Engineer: The target is a GrpB family protein from Actinomycetes: MRLDRITITEYDVHWPALFEQQRRRVEPVLEPWLVRPVDHIGSTAVPGLPAKPIVDMVAVITDHRSVAGCFGELAAVGWVPAPEPGDDEARKHSWCYPSVEHRTHHLHVVEQASPGWRTWLAFRDHLRADPADRAEYARIKRELAAADDQDRPAYRAGKAPFITAVLSRLPAED

The starting design is a 70-residue minibinder: MKKIKLSPKKKKLLKKIKKKFNDPMALRLIEQIIASYSIETAKELVPEFIKLYKKNPKMAVGLYESFKNF

Predicted structure:
Amino acid sequence: MRLDRITITEYDVHWPALFEQQRRRVEPVLEPWLVRPVDHIGSTAVPGLPAKPIVDMVAVITDHRSVAGCFGELAAVGWVPAPEPGDDEARKHSWCYPSVEHRTHHLHVVEQASPGWRTWLAFRDHLRADPADRAEYARIKRELAAADDQDRPAYRAGKAPFITAVLSRLPAED
Amino acid sequence: MKKIKLSPKKKKLLKKIKKKFNDPMALRLIEQIIASYSIETAKELVPEFIKLYKKNPKMAVGLYESFKNF
Repeated sequence: MRLDRITITEYDVHWPALFEQQRRRVEPVLEPWLVRPVDHIGSTAVPGLPAKPIVDMVAVITDHRSVAGCFGELAAVGWVPAPEPGDDEARKHSWCYPSVEHRTHHLHVVEQASPGWRTWLAFRDHLRADPADRAEYARIKRELAAADDQDRPAYRAGKAPFITAVLSRLPAED
Repeated sequence: MKKIKLSPKKKKLLKKIKKKFNDPMALRLIEQIIASYSIETAKELVPEFIKLYKKNPKMAVGLYESFKNF
């Protein structure tokens, strides 16, 4: 059983600054592989959205294998490997800061060709623009956490239908 | 290739979907979704996934591969 529980807190206006603080540390390390600036993703990237107080960051890179060459330097700036199930198949590296036990940040390092990061950004951008869906997502997250604040797979699974429904309503892209 | 085992309720759901929807790549993803979620969640999720896949198949694939990170 994990020591930390799923706790949904009110939006903290300091989350963007916490993102920026770590962006400035990790971007120079990743720069030779980055195809775009590191992005703030997840619920802490949406002003006014209650969330778990963990800042999610995504670095989109050119090559999953070669980026490992900078991981000693990433560790030197205080980040810790935090591999997740499925990372190898997805060609993803997962890191957290400052420790596995007391993390405040997650870093997702993904290849440009991987399909998931555009989806993360699309969902973030929609919630930034749609107060009604933002409020409904907050309600769902609170219900899931109240029902079982220790079952992280169930928490993630319970959010999936809402996320999918939101994305299915977005305009088709060319 | 990943082996997929489905409970009887999940097999019935998949069979129902196959009657109405005939895209082999999408059906493989749908089967994986049904296998990965409770029957209650799958019944809610699959119709929305189909809507998304028809509109933007690239986004639907990206969403499925990244559900653990939401």

Where do they meet?

Analyst: The binder's third and fourth helices lie against a helical stretch of the target that includes Ala160, Pro161, Thr164 and Leu167, while its tail reaches target Trp120 and Phe123. Every structure and binding effect discussed here is computed, not measured. Each step builds on the best design so far, called the reference.

Engineer: How does binding shift, if at all, with Leu52Phe + Lys68Phe?

Analyst: It is predicted to shift downward, so the start remains the reference. Binder Leu52, in helix 3, rests against target Leu167 and Ser168, while binder Lys68, in helix 4, grazes target Pro85 and Arg156. The variant cannot be placed reliably, so neither change can be singled out.

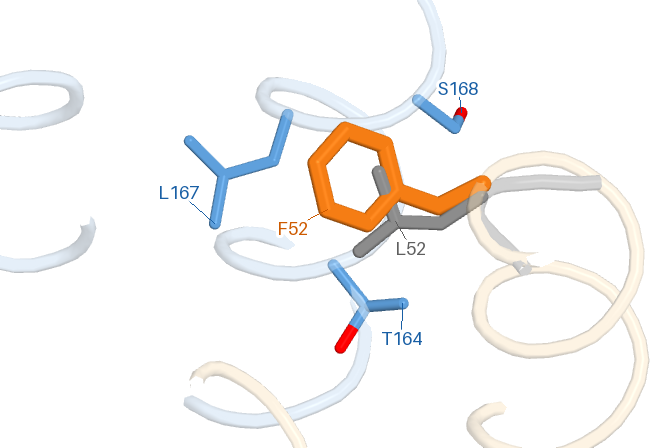
Leu52Phe overlaid on the earlier pose, with the old side chain gray, the new one orange, and target Thr164, Leu167 and Ser168 blue. Throughout, dashed lines are the polar contacts of just the one model drawn; the discussion ignores those that don't recur across predictions.

Engineer: Verdict on Gln32Ile + Asn69His?

Analyst: Beneficial in the prediction, and both are kept. In binder helix 2, Gln32 has no steady partner, whereas isoleucine meets target Gly86 and Glu89. In helix 4, His69 trades asparagine's hydrogen bond to target Lys92 for packing on target Ile41 and His108 and a backbone bond to Ser43. The pose also shifts, so the credit cannot be divided.

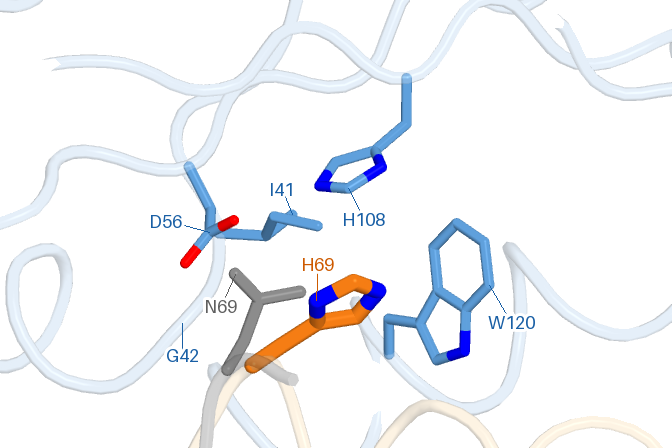
Asn69His near target Ile41, His108 and Trp120, with the old binder overlaid on the new pose.

Engineer: Does Ser66Ile damage the interface?

Analyst: No, predicted binding benefits greatly, and this becomes the reference. The helix 4 serine only brushes target Thr119, Trp120 and Ile163. Isoleucine packs against these and reaches target Phe123 and Leu167, probably filling a hydrophobic pocket that a small polar side chain leaves open.

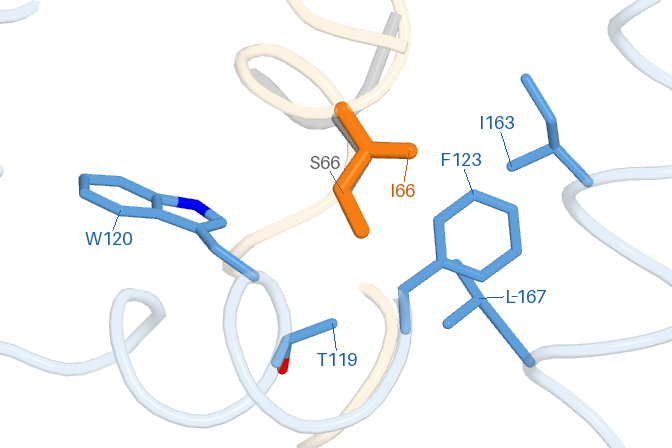
Ser66Ile among target Thr119, Trp120, Phe123, Ile163 and Leu167.

Engineer: Where does Ile66His stand relative to the reference?

Analyst: Far behind in predicted binding, so isoleucine stays. Its snug packing gives way to a model with no dependable pose. The pocket seems to need more than bulk, and histidine's flat, polar ring probably suits it poorly.

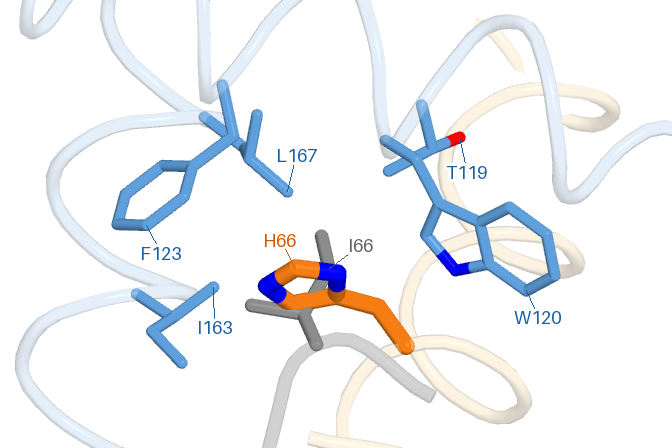
Ile66His among target Thr119, Trp120, Phe123, Ile163 and Leu167.

Engineer: Choose one label for Ser38Phe + Met59Val: beneficial, detrimental or neutral.

Analyst: Detrimental, as modelled, and both are dropped. Phenylalanine gives binder loop position 38 new contacts with target Asp4 and Pro153. In helix 4, however, Met59 spans target Thr119, Leu167 and Leu170, and the shorter valine reaches only Leu167. Binder Lys58 also loses its salt bridge to target Asp174. These losses may outweigh the gain.

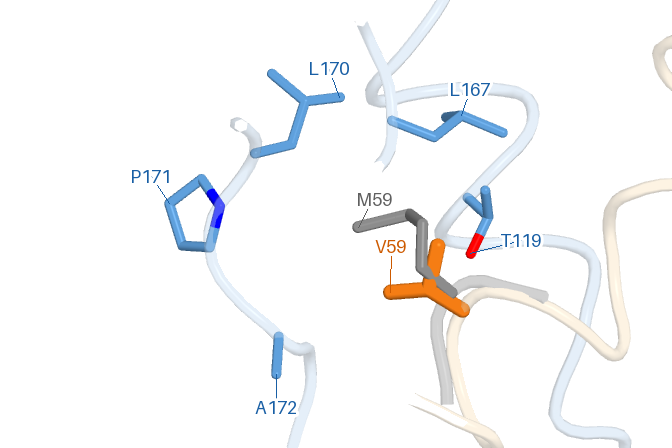
Met59Val beside target Thr119, Leu167 and Leu170.

Engineer: How does binding shift with Lys68Phe alone?

Analyst: Downward, by prediction, so lysine stays. In the current reference it forms a salt bridge with target Glu84, while phenylalanine merely skims target Arg156. Giving up a charge pair for so little packing probably explains the decline.

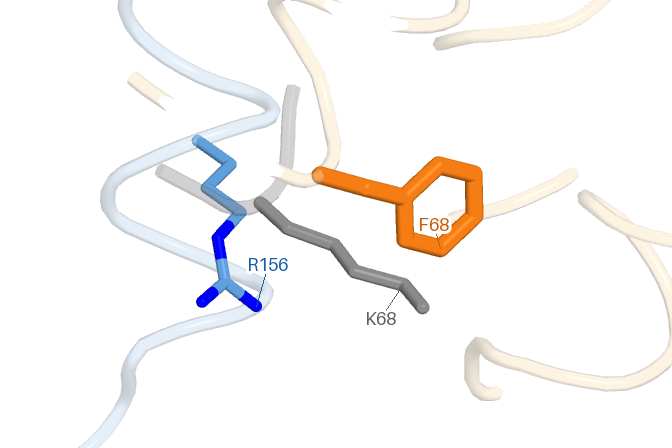
Lys68Phe near target Arg156, with the old binder overlaid on the new pose.

Engineer: Verdict on Glu48Asp?

Analyst: Strongly detrimental in the model, and it is discarded. From binder helix 3, Glu48 lies on target Ala160 and Pro161 and hydrogen-bonds to Thr164. Aspartate retains only the Ala160 contact. The charge is unchanged, which suggests that reach matters.

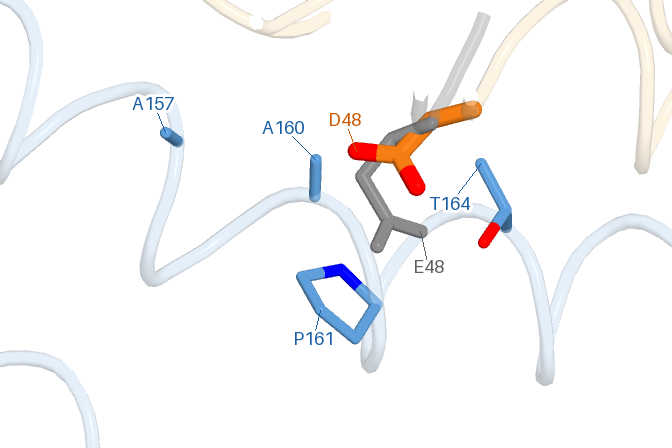
Glu48Asp facing target Ala160, Pro161 and Thr164.

Engineer: Does Val61Phe + Phe70Met damage the interface?

Analyst: No, binding is expected to benefit, and both carry forward. Binder position 61, in helix 4, stays against target Pro115 and adds a backbone hydrogen bond to target Thr119. At the binder's tip, flexible methionine contacts target Ile41 and Trp120 in place of Phe123 and Arg124. Either change could be responsible.

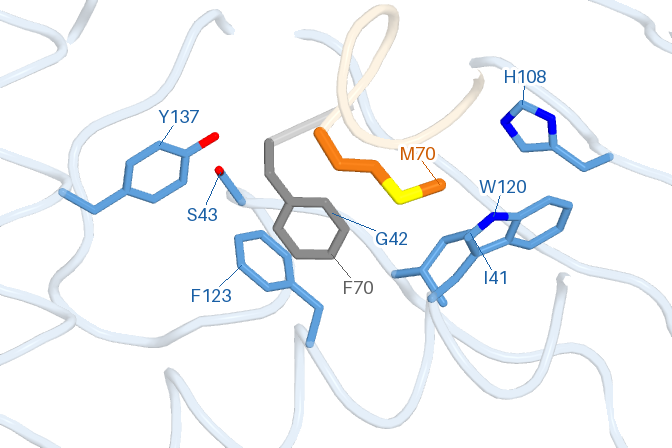
Phe70Met among target Ile41, Gly42, Ser43, Trp120, Phe123 and Tyr137.

Engineer: Where does Leu45Ala + Met70Asn stand?

Analyst: Far behind the reference, as computed, so neither is kept. Binder Leu45, in helix 3, touches target Ala157, and alanine loses that contact. Asparagine makes new hydrogen bonds around target Ser43 but gives up methionine's packing on target Ile41 and Trp120. Lost hydrophobic contact at either position may be the cause.

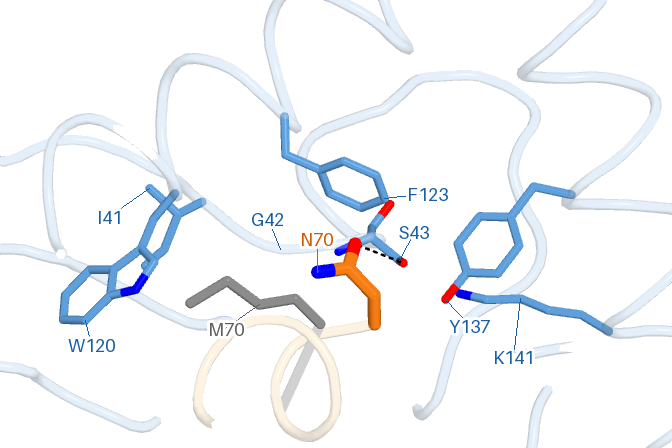
Met70Asn among target Ile41, Ser43, Trp120, Tyr137 and Lys141.

Engineer: Is Tyr64Leu beneficial, detrimental or neutral?

Analyst: Neutral in the prediction, leaving the reference unchanged. The helix 4 tyrosine only grazes target Glu84 and Pro85, and leucine sits just as lightly by Pro85 and Gly86. Neither seems to contribute much against this target loop.

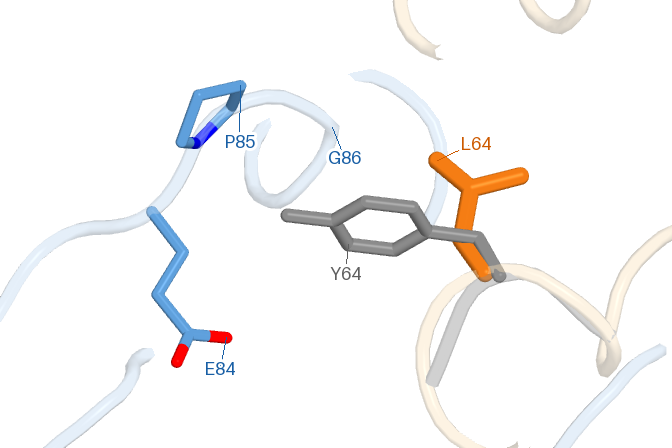
Tyr64Leu beside target Glu84, Pro85 and Gly86.

Engineer: Does binding shift with Tyr37Ala + Lys55Glu?

Analyst: It shifts downward in the model, so the pair is dropped. Alanine removes the packing of binder loop residue Tyr37 on target Arg156. Binder position 55, in helix 3, touches target Ser168 with either charge. The missing ring is a plausible cause, though the charge reversal cannot be excluded.

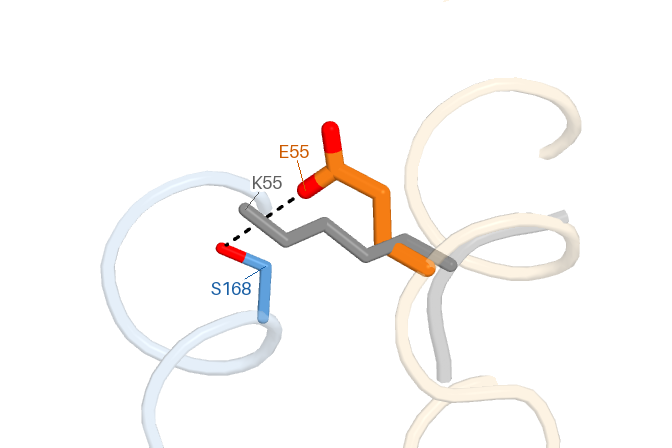
Lys55Glu next to target Ser168.

Engineer: Verdict on Phe67Leu?

Analyst: Beneficial, as predicted binding goes, and it is kept. The helix 4 phenylalanine contacts target Ala160, Ile163 and Thr164. Leucine packs on target Arg156 and Ala160, and its backbone hydrogen-bonds to Lys159. Binder Leu63 now reaches target Ile163, so the smaller side chain may let the helix settle better.

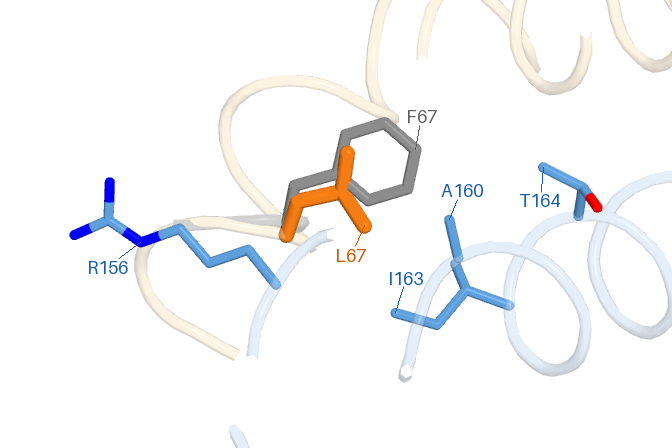
Phe67Leu against target Arg156, Ala160, Ile163 and Thr164.

Engineer: Does Glu48Lys damage the interface?

Analyst: Yes, predicted binding suffers badly, and glutamate stays. Lysine reaches target Pro161 and Thr164 but loses the Thr164 hydrogen bond and the Ala160 contact. Taken with aspartate, this suggests the position needs both length and a hydrogen-bond acceptor.

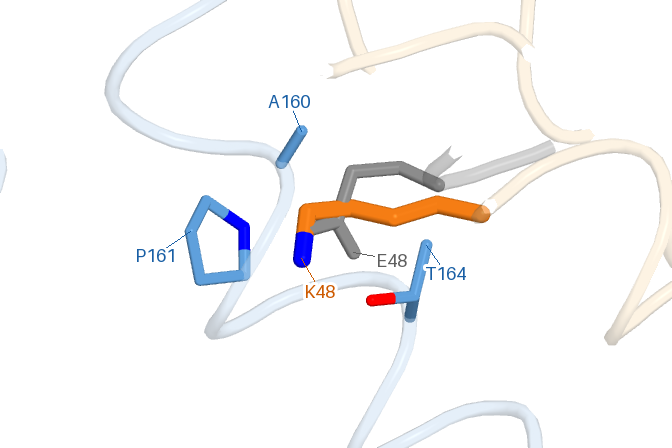
Glu48Lys facing target Ala160, Pro161 and Thr164.

Engineer: Where does Leu63Asp stand against the reference?

Analyst: Far behind, by prediction, so it is set aside. Binder Leu63, in helix 4, rests on target Ile163 and Thr164, whereas the aspartate variant has no trustworthy placement. Burying a charge against this largely nonpolar surface is probably costly.

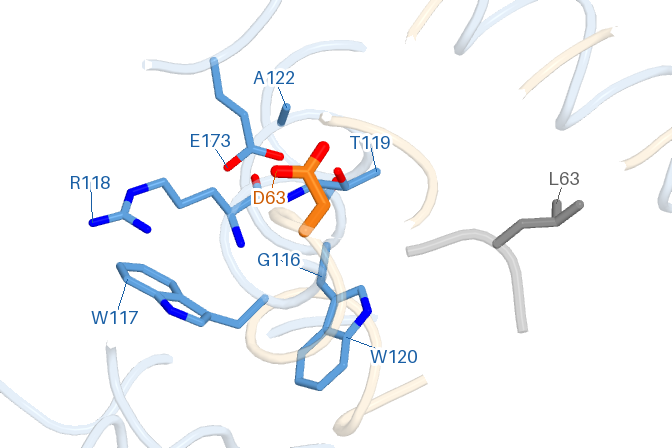
Leu63Asp overlaid on the earlier pose, with target Arg118, Thr119 and Trp120.

Engineer: Which label fits Tyr64Met: beneficial, detrimental or neutral?

Analyst: Neutral, as computed, so tyrosine remains. In this reference it touches target Pro85 and hydrogen-bonds to that residue's backbone, while methionine finds no steady partner. Those contacts appear dispensable, consistent with the result for leucine.

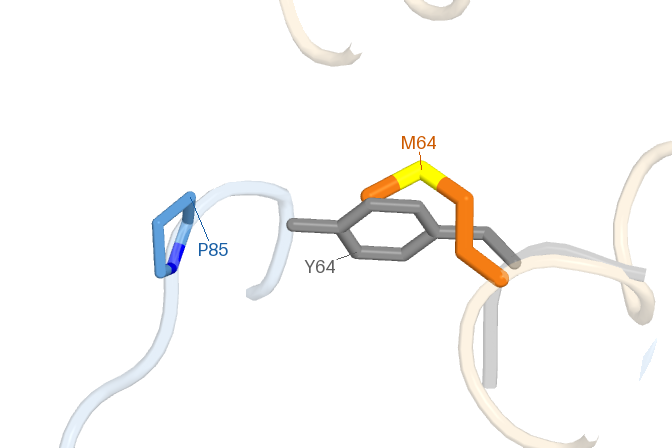
Tyr64Met beside target Pro85.

Engineer: How does binding shift, if at all, with Leu63Phe?

Analyst: Upward in the prediction, making this the reference. The ring keeps leucine's contact with target Ile163 and exchanges Thr164 for Ala160, while binder Leu67 also gains target Ile163. A larger hydrophobic side chain may fill this space more fully.

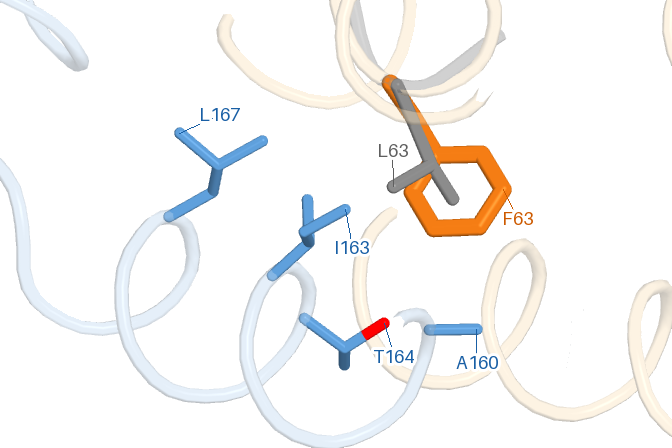
Leu63Phe near target Ala160, Ile163, Thr164 and Leu167.

Engineer: Verdict on Phe63Ala?

Analyst: Strongly detrimental to modelled binding, so phenylalanine stays. Alanine loses target Ala160 and Ile163 and scarcely reaches Leu167. Alongside leucine and aspartate, it suggests that this position needs size as well as nonpolar character.

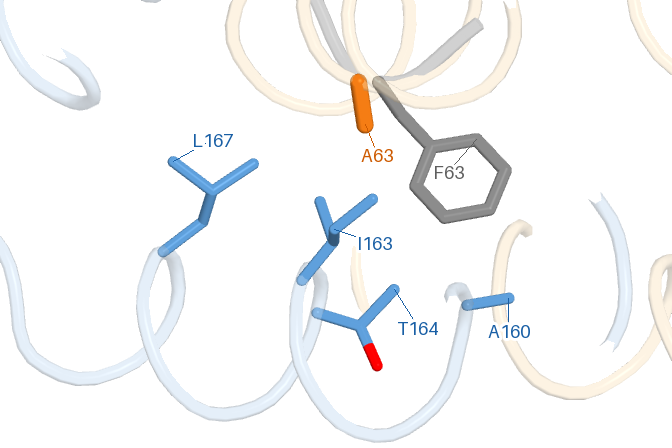
Phe63Ala near target Ala160, Ile163, Thr164 and Leu167.

Engineer: Does Thr41Ser damage the interface?

Analyst: Yes, binding is predicted to suffer greatly, and threonine is retained. It packs from binder helix 3 onto target Pro153, whereas serine, a methyl group smaller, only brushes Pro153 and Ala157. Binder Glu44 also loses target Ala157. The methyl may help seat the helix, though the contacts hardly explain so large a drop.

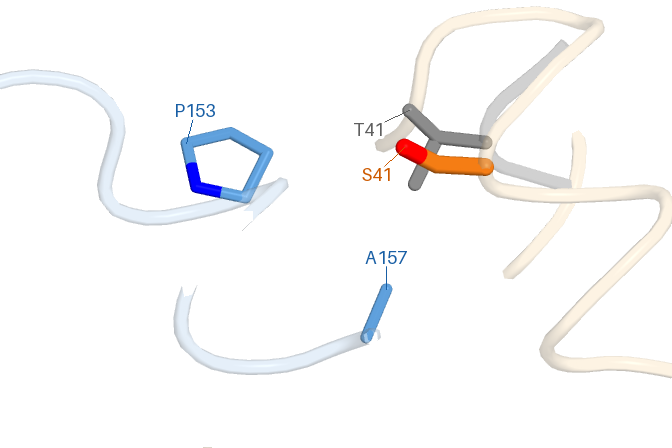
Thr41Ser beside target Pro153 and Ala157.

Engineer: Which design is best overall?

Analyst: The one carrying Gln32Ile + Val61Phe + Leu63Phe + Ser66Ile + Phe67Leu + Asn69His + Phe70Met. It is predicted to bind far better than the start, with a confidently modelled interface.

Its sequence is: MKKIKLSPKKKKLLKKIKKKFNDPMALRLIEIIIASYSIETAKELVPEFIKLYKKNPKMAFGFYEILKHM

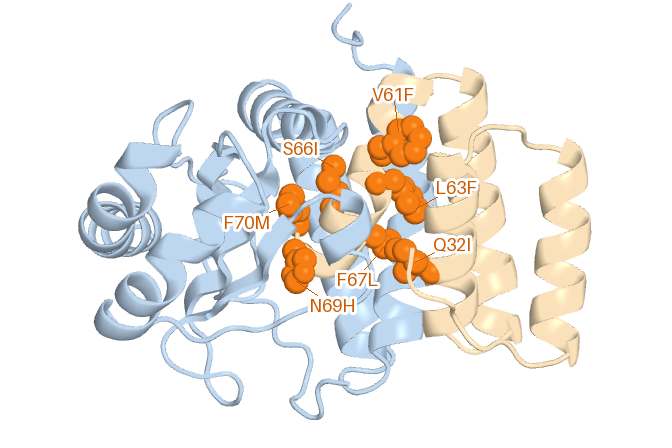
The final complex, with the target pale blue, the binder pale orange and side chains that differ from the start as orange spheres.

Engineer: What does this target want from a binder?

Analyst: The predictions favor a well-fitted hydrophobic face on binder helix 4. That means isoleucine at 66 for the pocket around target Trp120, Phe123, Ile163 and Leu167, and phenylalanine at 63 with leucine at 67 against target Ala160 and Ile163. Size has to suit the position, since phenylalanine beats leucine at 63 and loses to it at 67.

Around that face, they favor binder Glu48 bonding to target Thr164, binder Thr41 on target Pro153, and binder Lys68 paired with target Glu84. The binder's Ile32 with His69, and Phe61 with Met70, are supported only as pairs, as is the case against shrinking its Tyr37, Leu45 or Met59. Position 64 tolerates leucine or methionine.

They disfavor serine or histidine at 66, aspartate or alanine at 63, a shorter or positive side chain at 48, serine at 41, and phenylalanine at 68.